# Reading a GldH surface through a minibinder's mutations

The binder covers a patch made mostly of neighboring strands and the loops beside them. The patch mixes greasy side chains, a run of threonines with exposed backbone, and positive charge from lysine and arginine. It belongs to GldH, a lipoprotein associated with the gliding movement of certain bacteria. Every structure and every outcome below is computed, not measured in an experiment, so whether any of these designs truly binds is unknown.

Target, GldH from Flavobacteriaceae bacterium: MRGFSFILITFFVLILSCKDEDTLYSSHIETKGAWLKNEPIKASLEINESPIDIYLILKLNEDYPFSNIYLLSNISSPDLKITDTISFKFDYSKNKSLLSRQMRIKTFRIPIHKNMNLNERTSVEISHAVRFIDSTRPVMKLEGILDVGILVNKSNEEI

Starting minibinder: MKIEKIDDEPDAEFYLVTDDSGKPKYILMKPKNSSLGKSNVVPATAGNGDDKELFEKAKEIIEKL

Predicted structure:
Amino acid sequence: MRGFSFILITFFVLILSCKDEDTLYSSHIETKGAWLKNEPIKASLEINESPIDIYLILKLNEDYPFSNIYLLSNISSPDLKITDTISFKFDYSKNKSLLSRQMRIKTFRIPIHKNMNLNERTSVEISHAVRFIDSTRPVMKLEGILDVGILVNKSNEEI
Amino acid sequence: MKIEKIDDEPDAEFYLVTDDSGKPKYILMKPKNSSLGKSNVVPATAGNGDDKELFEKAKEIIEKL
């Protein structure tokens, strides 16, 4: 029993040590090199703090073919539904490290909502909405995305 | 210009915008059921747009649909 408790305590401590002071929720999914249109990133939030900021975390490699991404965000609770459309342009020239032009993997923090009030159990779903202009069809397999995550922080409280 | 609804997903409607020459220029998406009350119509086409005037006219029309 003490050995099992030590393992659980060590794992629990490592999780707490990785959590930043303002982070309320963080999760991500490995996408096996592509983000599928029909596999949104999902989070179930039971957060009593308000206001909050919600971010999408994208990890890209050089296989990502576009300079931008378009997203659909659906945030719902029993008595509220918010659907938003997000357009984000990746700024490789401004965010590029001066030390390296090799960008095997770049991580982007995309704002989804800021200063949002949560008052109960809330579901977050975020999917990409990128389409080909010529066929008008969705890009079902959006290649070059390695990981997709949701990050929820406390908003900056002004007194 | 011509604006045509091409898809109706649970969370958003998608519109094809074709210029006067018949060339497809934009796909715009409009969110559904937003509690915020204001539609934010944004592009959904990979890459950059090249006709700002057409985009702004189409966006205004679609926001009123």
């Amino acid at each position: 029993m003490r050995g099992f408790s030590f393992i659980l305590i060590t794992f629990f401590v490592l999780i707490l040590s990785c959590k930043d002071e303002d982070t309320l929720y963080s999760s991500h999914i490995e996408t096996k090199g592509a983000w599928l249109k029909n596999e949104p990133i999902k989070a179930s939030l039971e957060i009593n703090e308000s206001p909050i900021d919600i971010y999408l975390i994208l990890k890209l490699n050089e296989d990502y073919p576009f300079s931008n991404i378009y997203l659909l965000s659906n945030i719902s609770s029993p008595d509220l539904k918010i659907t938003d459309t997000i357009s984000f342009k990746f700024d490789y020239s401004k965010n590029k490290s001066l030390l390296s032009r090799q960008m095997r993997i770049k991580t982007f923090r995309i704002p989804i909502h800021k200063n949002m009030n949560l008052n109960e159990r809330t579901s977050v779903e975020i999917s990409h909405a990128v389409r080909f202009i010529d066929s008008t069809r969705p890009v079902m397999k959006l290649e070059g995305i390695l990981d997709v995550g949701i990050l929820v922080n406390k908003s900056n409280e002004e007194i | 210009m011509k604006i045509e609804k091409i898809d109706d997903e649970p969370d958003a409607e998608f519109y094809l915008v074709t210029d006067d020459s018949g060339k497809p220029k934009y796909i715009l998406m409009k969110p559904k059921n937003s509690s915020l009350g204001k539609s934010n119509v944004v592009p959904a086409t990979a890459g950059n747009g090249d006709d700002k005037e057409l985009f702004e006219k189409a966006k205004e029309i679609i926001e009123k649909l």

Three regions of the target matter most. Leu72, Ala129, Ile133 and Thr136 offer a mainly nonpolar face to the binder's strands. Arg131 and Lys37 bring positive charge, met by the binder's Asp7 and Glu9. The stretch from Lys81 to Thr85 offers backbone and threonine side chains to the binder's loops. The starting design is the first parent, and each trial is compared with the parent of the moment.

## Trial 1: p.Asp7Arg, p.Ile27Val and p.Asn48Leu

In the parent, the binder's Asp7, on strand 1, forms a salt bridge with the target's Arg131. Ile27, on strand 3, packs against the target's Arg131, Ile133 and Thr136. Asn48, in a loop, only grazes Ser67, Asn68 and Lys89 of the target. The mutations reverse a charge, shorten a nonpolar side chain and make a polar loop residue greasy.

The combination is strongly disfavored by the calculation, and the parent stays. The model finds no placement it trusts, so there are no new contacts to read. Setting Arg7 near the target's Arg131 probably causes repulsion, but the trial cannot separate the three mutations.

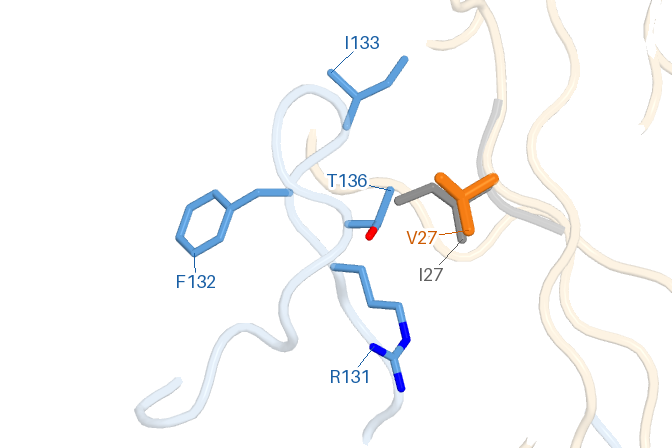
Close-up of p.Ile27Val, with the old side chain in gray, the new one in orange and the target's Arg131, Phe132, Ile133 and Thr136 in blue. In every panel, a dashed line is a polar contact in that particular model; the discussion ignores those that don't recur across predictions.

## Trial 2: p.Leu36Arg

The binder's Leu36 sits in a loop and packs on the target's Ile82. The mutation replaces a nonpolar side chain with a long, positive one.

It is predicted to be neutral, and the parent is kept. Arg36 gives up Ile82 but gains a salt bridge with the target's Asp84 and a hydrogen bond to His113, while nearby loop contacts with Lys81 and Thr83 rearrange. A plausible reading is that the new charge pairing pays for the lost nonpolar contact.

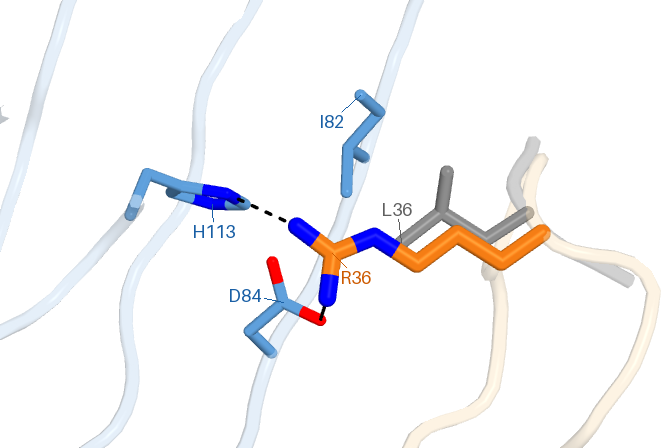
Close-up of p.Leu36Arg beside the target's Ile82, Asp84 and His113.

## Trial 3: p.Ser34Val

Ser34, in the same binder loop, lies at the fringe of the target's Lys81, Ile82 and Thr83 without a firm contact. Valine is nonpolar and slightly larger.

The calculation sees little difference, so Ser34 remains in the parent. Val34 makes only a slight contact with the target's Thr83, and Leu36 loses its packing on Ile82. Since neither side chain engages the target firmly here, a small effect is unsurprising.

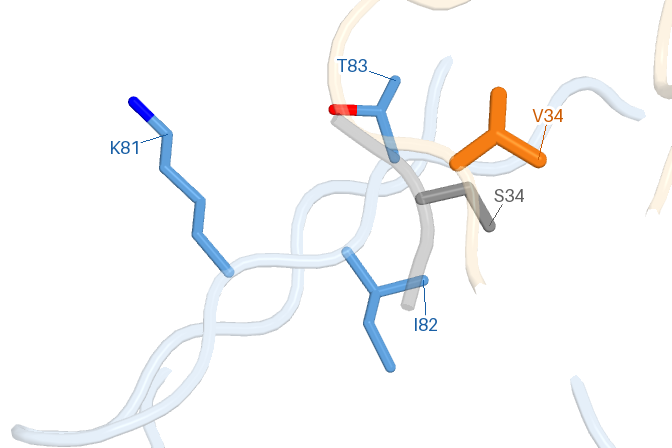
Close-up of p.Ser34Val beside the target's Lys81, Ile82 and Thr83.

## Trial 4: p.Phe14Glu

Phe14 is on the binder's strand 2, where its ring packs on the target's Ala129 and Arg131. Glutamate is negative, which might appeal to Arg131, but it has no ring.

The mutation is predicted to be strongly deleterious, and the parent is unchanged. No reliable pose emerges. Attraction to Arg131 is apparently not enough to replace a large nonpolar side chain at this spot.

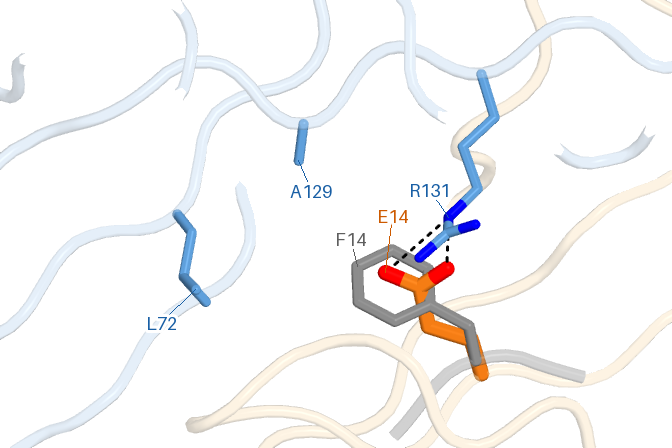
Close-up of p.Phe14Glu beside the target's Leu72, Ala129 and Arg131.

## Trial 5: p.Phe14Tyr

The same binder position now keeps its aromatic ring and gains a hydroxyl group. The parent's Phe14 still packs on the target's Ala129 and Arg131.

This mutation is predicted to be neutral and is not carried forward. Tyr14 holds on to Arg131 but no longer packs on Ala129, and the loop around Ser35 shifts its contacts among Lys81, Ile82 and Asp84. The retained ring likely explains why tyrosine is tolerated where glutamate is not.

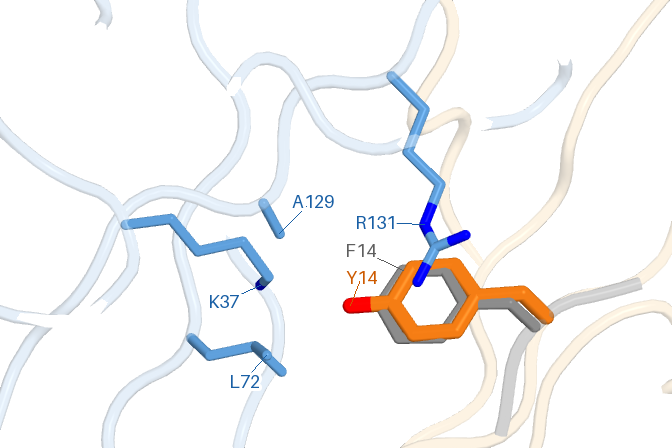
Close-up of p.Phe14Tyr beside the target's Lys37, Leu72, Ala129 and Arg131.

## Trial 6: p.Lys25Arg, p.Ile27Val and p.Ala44Met

Lys25, on the binder's strand 3, barely reaches the target's Ile133. Ile27 packs on Arg131, Ile133 and Thr136. Ala44, in a loop, pairs backbone to backbone with the target's Arg131. The mutations keep the charge at 25, trim 27 and put a much longer side chain at 44.

Together they are strongly disfavored by the calculation, leaving the parent in place. The predicted complex is too uncertain to supply contacts. Methionine's bulk may crowd the close backbone pairing at 44, though p.Ile27Val is also present and no single mutation can be blamed.

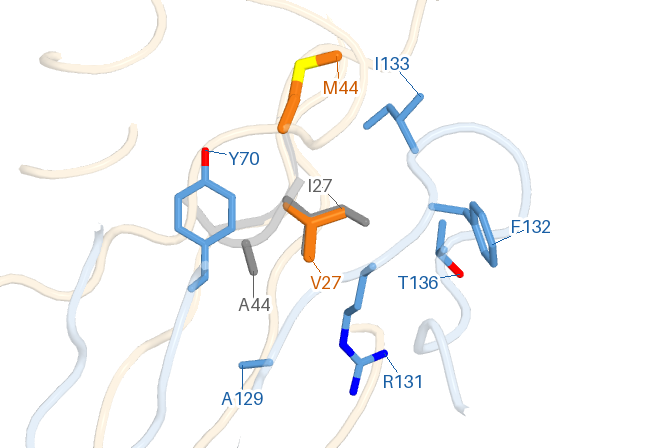
Close-up of p.Ala44Met and p.Ile27Val, laid onto the earlier design's pose, with the target's Tyr70, Ala129, Arg131, Phe132, Ile133 and Thr136.

## Trial 7: p.Ala12Gly

Ala12 is on the binder's strand 2 and packs on the target's Leu72. Glycine removes only its methyl group.

Small as it is, the mutation is predicted to be strongly deleterious, and Ala12 stays in the parent. The model no longer commits to a binding arrangement. Glycine both lacks the methyl that meets Leu72 and makes a chain more flexible, which may unsettle the strand.

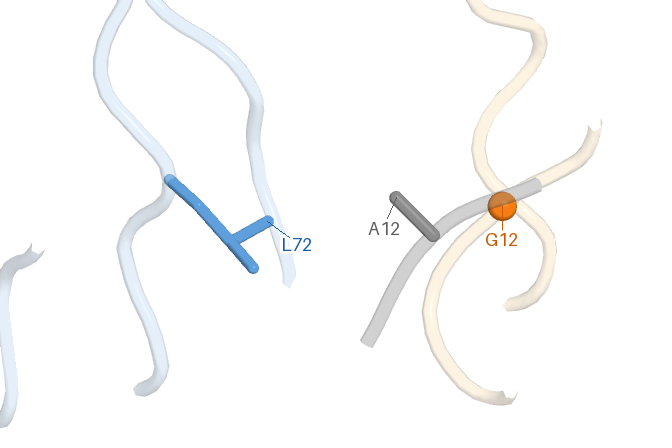
Close-up of p.Ala12Gly beside the target's Leu72.

## Trial 8: p.Asn40Arg

Asn40, in a binder loop, holds the target's Thr85 in two ways: its own backbone hydrogen-bonds to Thr85, and its side chain hydrogen-bonds to the Thr85 backbone. Arginine can also form hydrogen bonds, but it is much longer and charged.

The calculation strongly disfavors the mutation, and the parent stands. No dependable interface is predicted. Arginine's size probably prevents it from standing in for the compact asparagine.

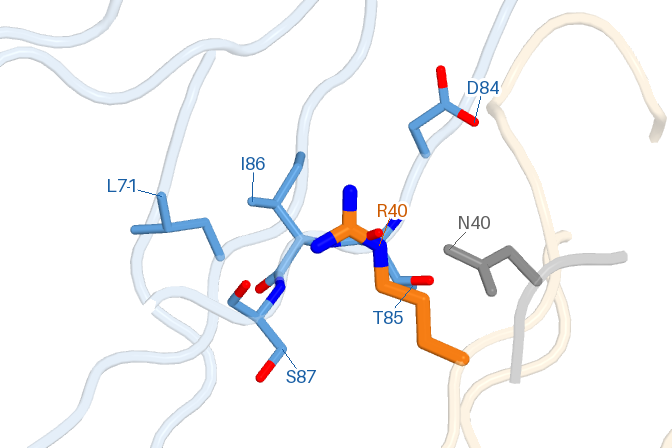
Close-up of p.Asn40Arg, laid onto the earlier design's pose, with the target's Leu71, Asp84, Thr85, Ile86 and Ser87.

## Trial 9: p.Ile6Leu, p.Ile27Leu and p.Met29Gln

Ile6, on the binder's strand 1, packs on the target's Thr136. On strand 3, Ile27 packs on Arg131, Ile133 and Thr136, while Met29 packs on Tyr70, Leu72, Thr85 and Ala129. Two mutations reshape nonpolar side chains, and the third makes one polar.

The set is predicted to be strongly deleterious, so the parent is retained. Again the pose cannot be trusted. Placing glutamine's polar end among Met29's largely nonpolar neighbors is a likely cost, but the two leucines may contribute.

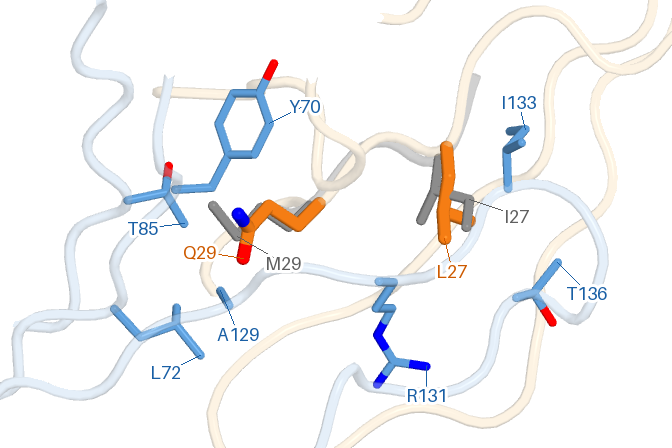
Close-up of p.Met29Gln and p.Ile27Leu beside the target's Tyr70, Leu72, Thr85, Ala129, Arg131, Ile133 and Thr136.

## Trial 10: p.Asp11Asn, p.Pro31Asn and p.Thr45Val

Asp11, in a binder loop, hydrogen-bonds to the target's Asn74 and forms a salt bridge with Lys81. Pro31, on strand 3, packs on Thr83 and Thr85. Thr45, in another loop, packs on Ile133 and uses its backbone to hydrogen-bond to Tyr70. The mutations remove a charge, exchange proline for a polar side chain and make 45 nonpolar.

The combination is favored by the calculation, and all three mutations pass into the new parent. Asn31 packs on the target's Thr83 and hydrogen-bonds to both its side chain and backbone. Asn11 packs on Thr83, and Val45 keeps Ile133. Asn31's added hydrogen bonding offers a likely reason, but the individual contributions remain unresolved.

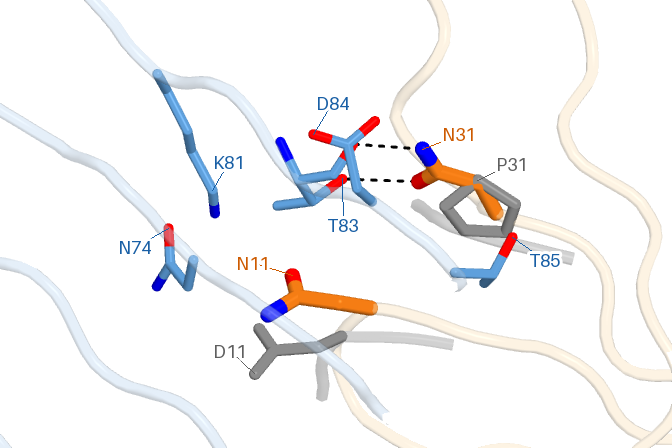
Close-up of p.Pro31Asn and p.Asp11Asn beside the target's Asn74, Lys81, Thr83, Asp84 and Thr85.

## Trial 11: p.Asn31His

In the new parent, the binder's Asn31 packs on the target's Thr83 and hydrogen-bonds to its side chain and backbone. Histidine is also polar, but carries a bulkier ring.

The mutation is predicted to be strongly deleterious, and Asn31 is kept. Yet His31 retains those hydrogen bonds and also packs on Asp84. The listed contacts therefore do not explain the drop; the larger ring may fit less comfortably.

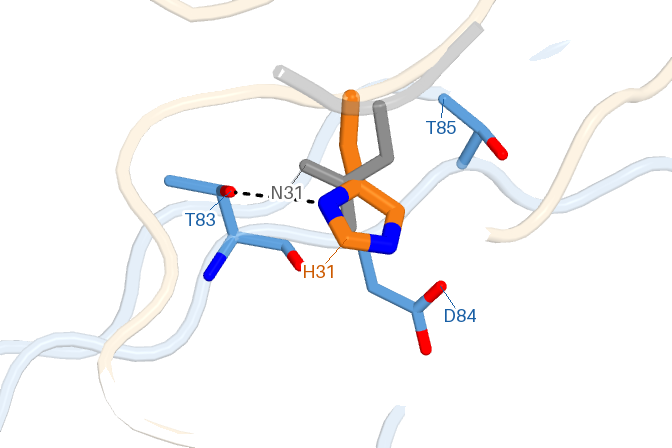
Close-up of p.Asn31His beside the target's Thr83, Asp84 and Thr85.

## Trial 12: p.Glu9Tyr

Glu9, on the binder's strand 1, forms salt bridges with the target's Lys37 and Arg131. Tyrosine trades that negative charge for a large aromatic side chain.

The mutation is disfavored by the calculation and is not adopted. Tyr9 packs on the target's Leu72 and hydrogen-bonds to Arg131, but both salt bridges are gone. Between two positive target residues, losing a negative charge is the probable cost.

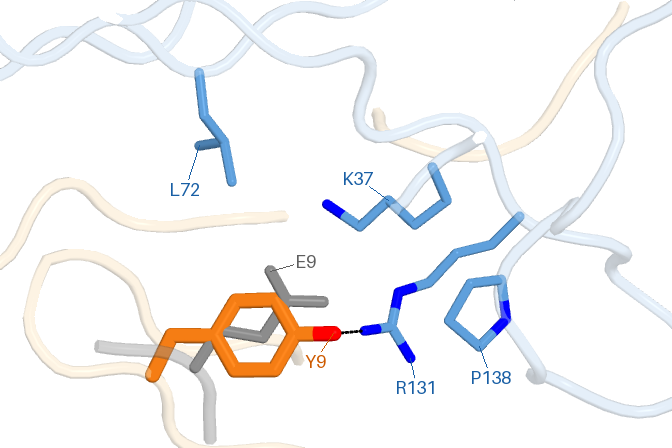
Close-up of p.Glu9Tyr beside the target's Lys37, Leu72, Arg131 and Pro138.

## Trial 13: p.Phe14Leu

Phe14 again packs on the target's Ala129 and Arg131. Leucine stays nonpolar but is smaller and has no aromatic ring.

This mutation is predicted to be deleterious, and the parent keeps Phe14. Leu14 still packs on Arg131 but not on Ala129, and Ile27 loses its own packing on Arg131. Tyrosine also gives up Ala129 without a penalty, so the missing ring is the likelier explanation.

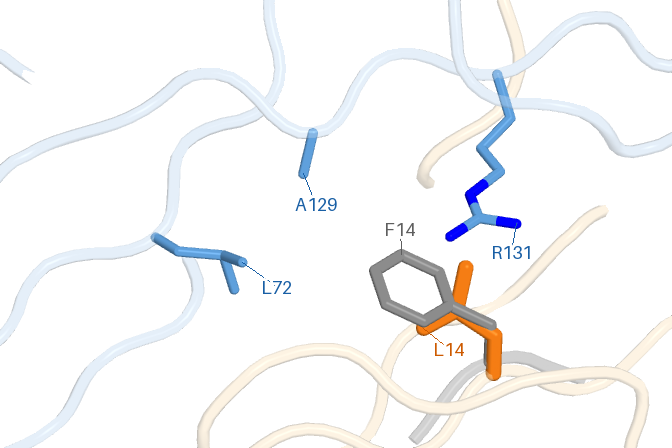
Close-up of p.Phe14Leu beside the target's Leu72, Ala129 and Arg131.

## Trial 14: p.Leu65Gln

Leu65 is the binder's last residue and has no lasting contact with the target. Glutamine makes this end polar.

The mutation is favored by the calculation and joins the parent. Gln65 does not touch the target steadily either. Elsewhere, Asn11 gains a hydrogen bond to the target's Lys81 and Asn31 packs on Asp84, but nothing connects these shifts directly to position 65. A polar end may simply suit water better.

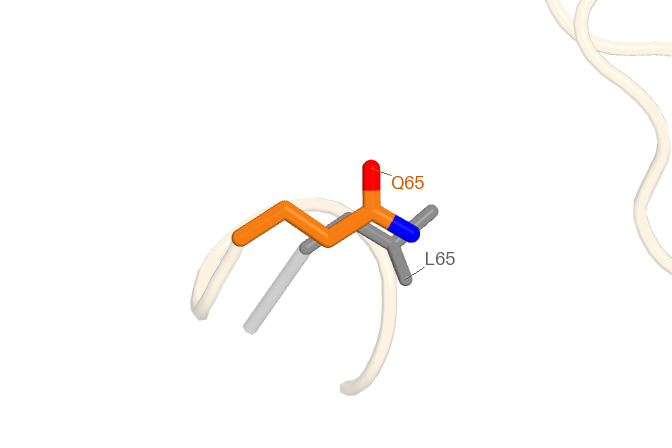
Close-up of p.Leu65Gln, with no target residue close enough to be drawn.

## Trial 15: p.Val45Ser

The parent's Val45, in a binder loop, packs on the target's Ile133. Serine is smaller and polar.

The mutation is predicted to be beneficial, and Ser45 enters the parent. It still packs on Ile133, so the contacts alone do not account for the gain. Serine's polarity may suit the loop better than valine does.

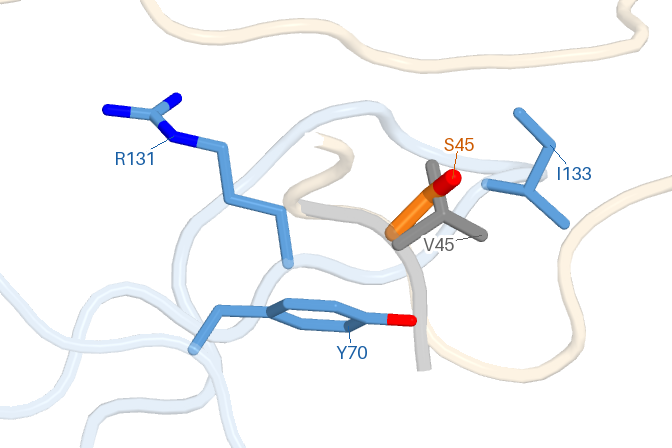
Close-up of p.Val45Ser beside the target's Tyr70, Arg131 and Ile133.

## Trial 16: p.Lys32Gln

Lys32, in a binder loop, uses its backbone to hydrogen-bond to the target's Thr83. Glutamine removes the positive charge but stays polar.

The mutation is predicted to be neutral, and the parent retains Lys32. Gln32 makes the same backbone hydrogen bond. That interaction does not depend directly on the side chain, which fits the lack of change.

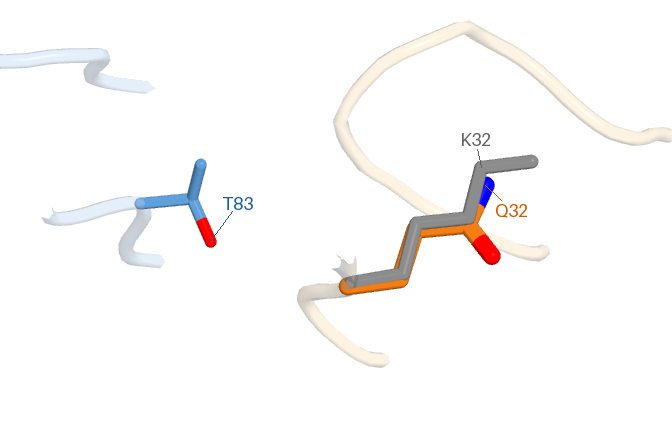
Close-up of p.Lys32Gln beside the target's Thr83.

## Trial 17: p.Phe14Trp

Phe14 packs on the target's Ala129 and Arg131. Tryptophan keeps aromatic character in a larger side chain.

The mutation is disfavored by the calculation, so Phe14 remains. Trp14 packs on Leu72 and Arg131 but not Ala129, and the binder's Glu9 loses its salt bridge with Lys37. The extra bulk may disturb this neighborhood.

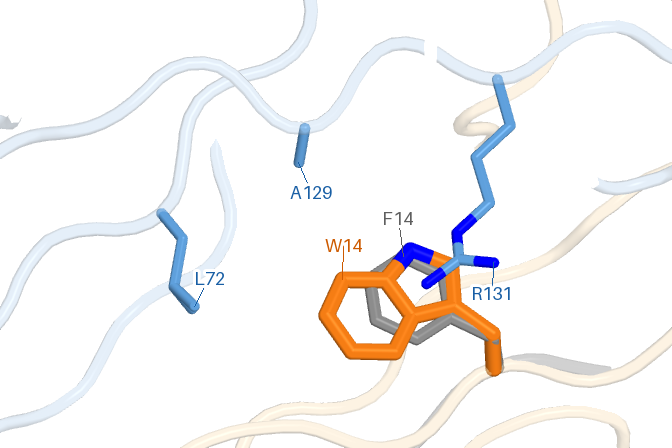
Close-up of p.Phe14Trp beside the target's Leu72, Ala129 and Arg131.

## The leading design

The best design is the parent formed in trial 15. Relative to the start it carries p.Asp11Asn, p.Pro31Asn, p.Thr45Ser and p.Leu65Gln, and the calculation favors it by a large margin.

Final minibinder: MKIEKIDDEPNAEFYLVTDDSGKPKYILMKNKNSSLGKSNVVPASAGNGDDKELFEKAKEIIEKQ

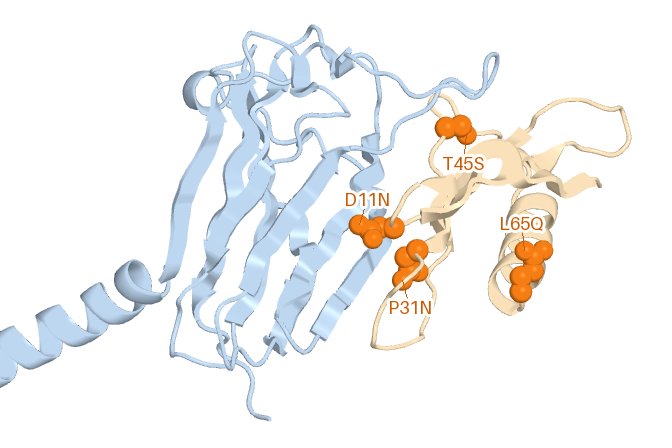
The whole final complex, with the target in pale blue, the binder in pale orange and the side chains that differ from the start shown as orange spheres.

## What this target wants from a binder

The predictions favor a nonpolar center with a good aromatic fit. At position 14, phenylalanine or tyrosine suits the area around the target's Ala129 and Arg131; leucine, tryptophan and especially glutamate do worse. Position 12 needs at least alanine's methyl beside Leu72. Keeping Ile6, Ile27 and Met29 is prudent, although their replacements are tested only in combinations.

Around the target's Lys37 and Arg131, negative charge is favored. Glu9 outperforms tyrosine, and Asp7 is a sensible match for Arg131, though its reversal is never tested alone.

Along Lys81 to Thr85, compact polar side chains look best. Asn40 should not become arginine, and Asn31 is preferred to histidine. Asn31 arrives in a favorable group with Asn11, so neither can claim that gain. Positions 32, 34 and 36 tolerate the changes tried, leaving room for adjustment.

Serine is preferred to valine at 45, and glutamine to leucine at 65, for reasons the contacts leave open. Above all, the predictions advise against stripping nonpolar bulk from the center, losing negative charge beside Lys37 and Arg131, or forcing a long side chain into position 40.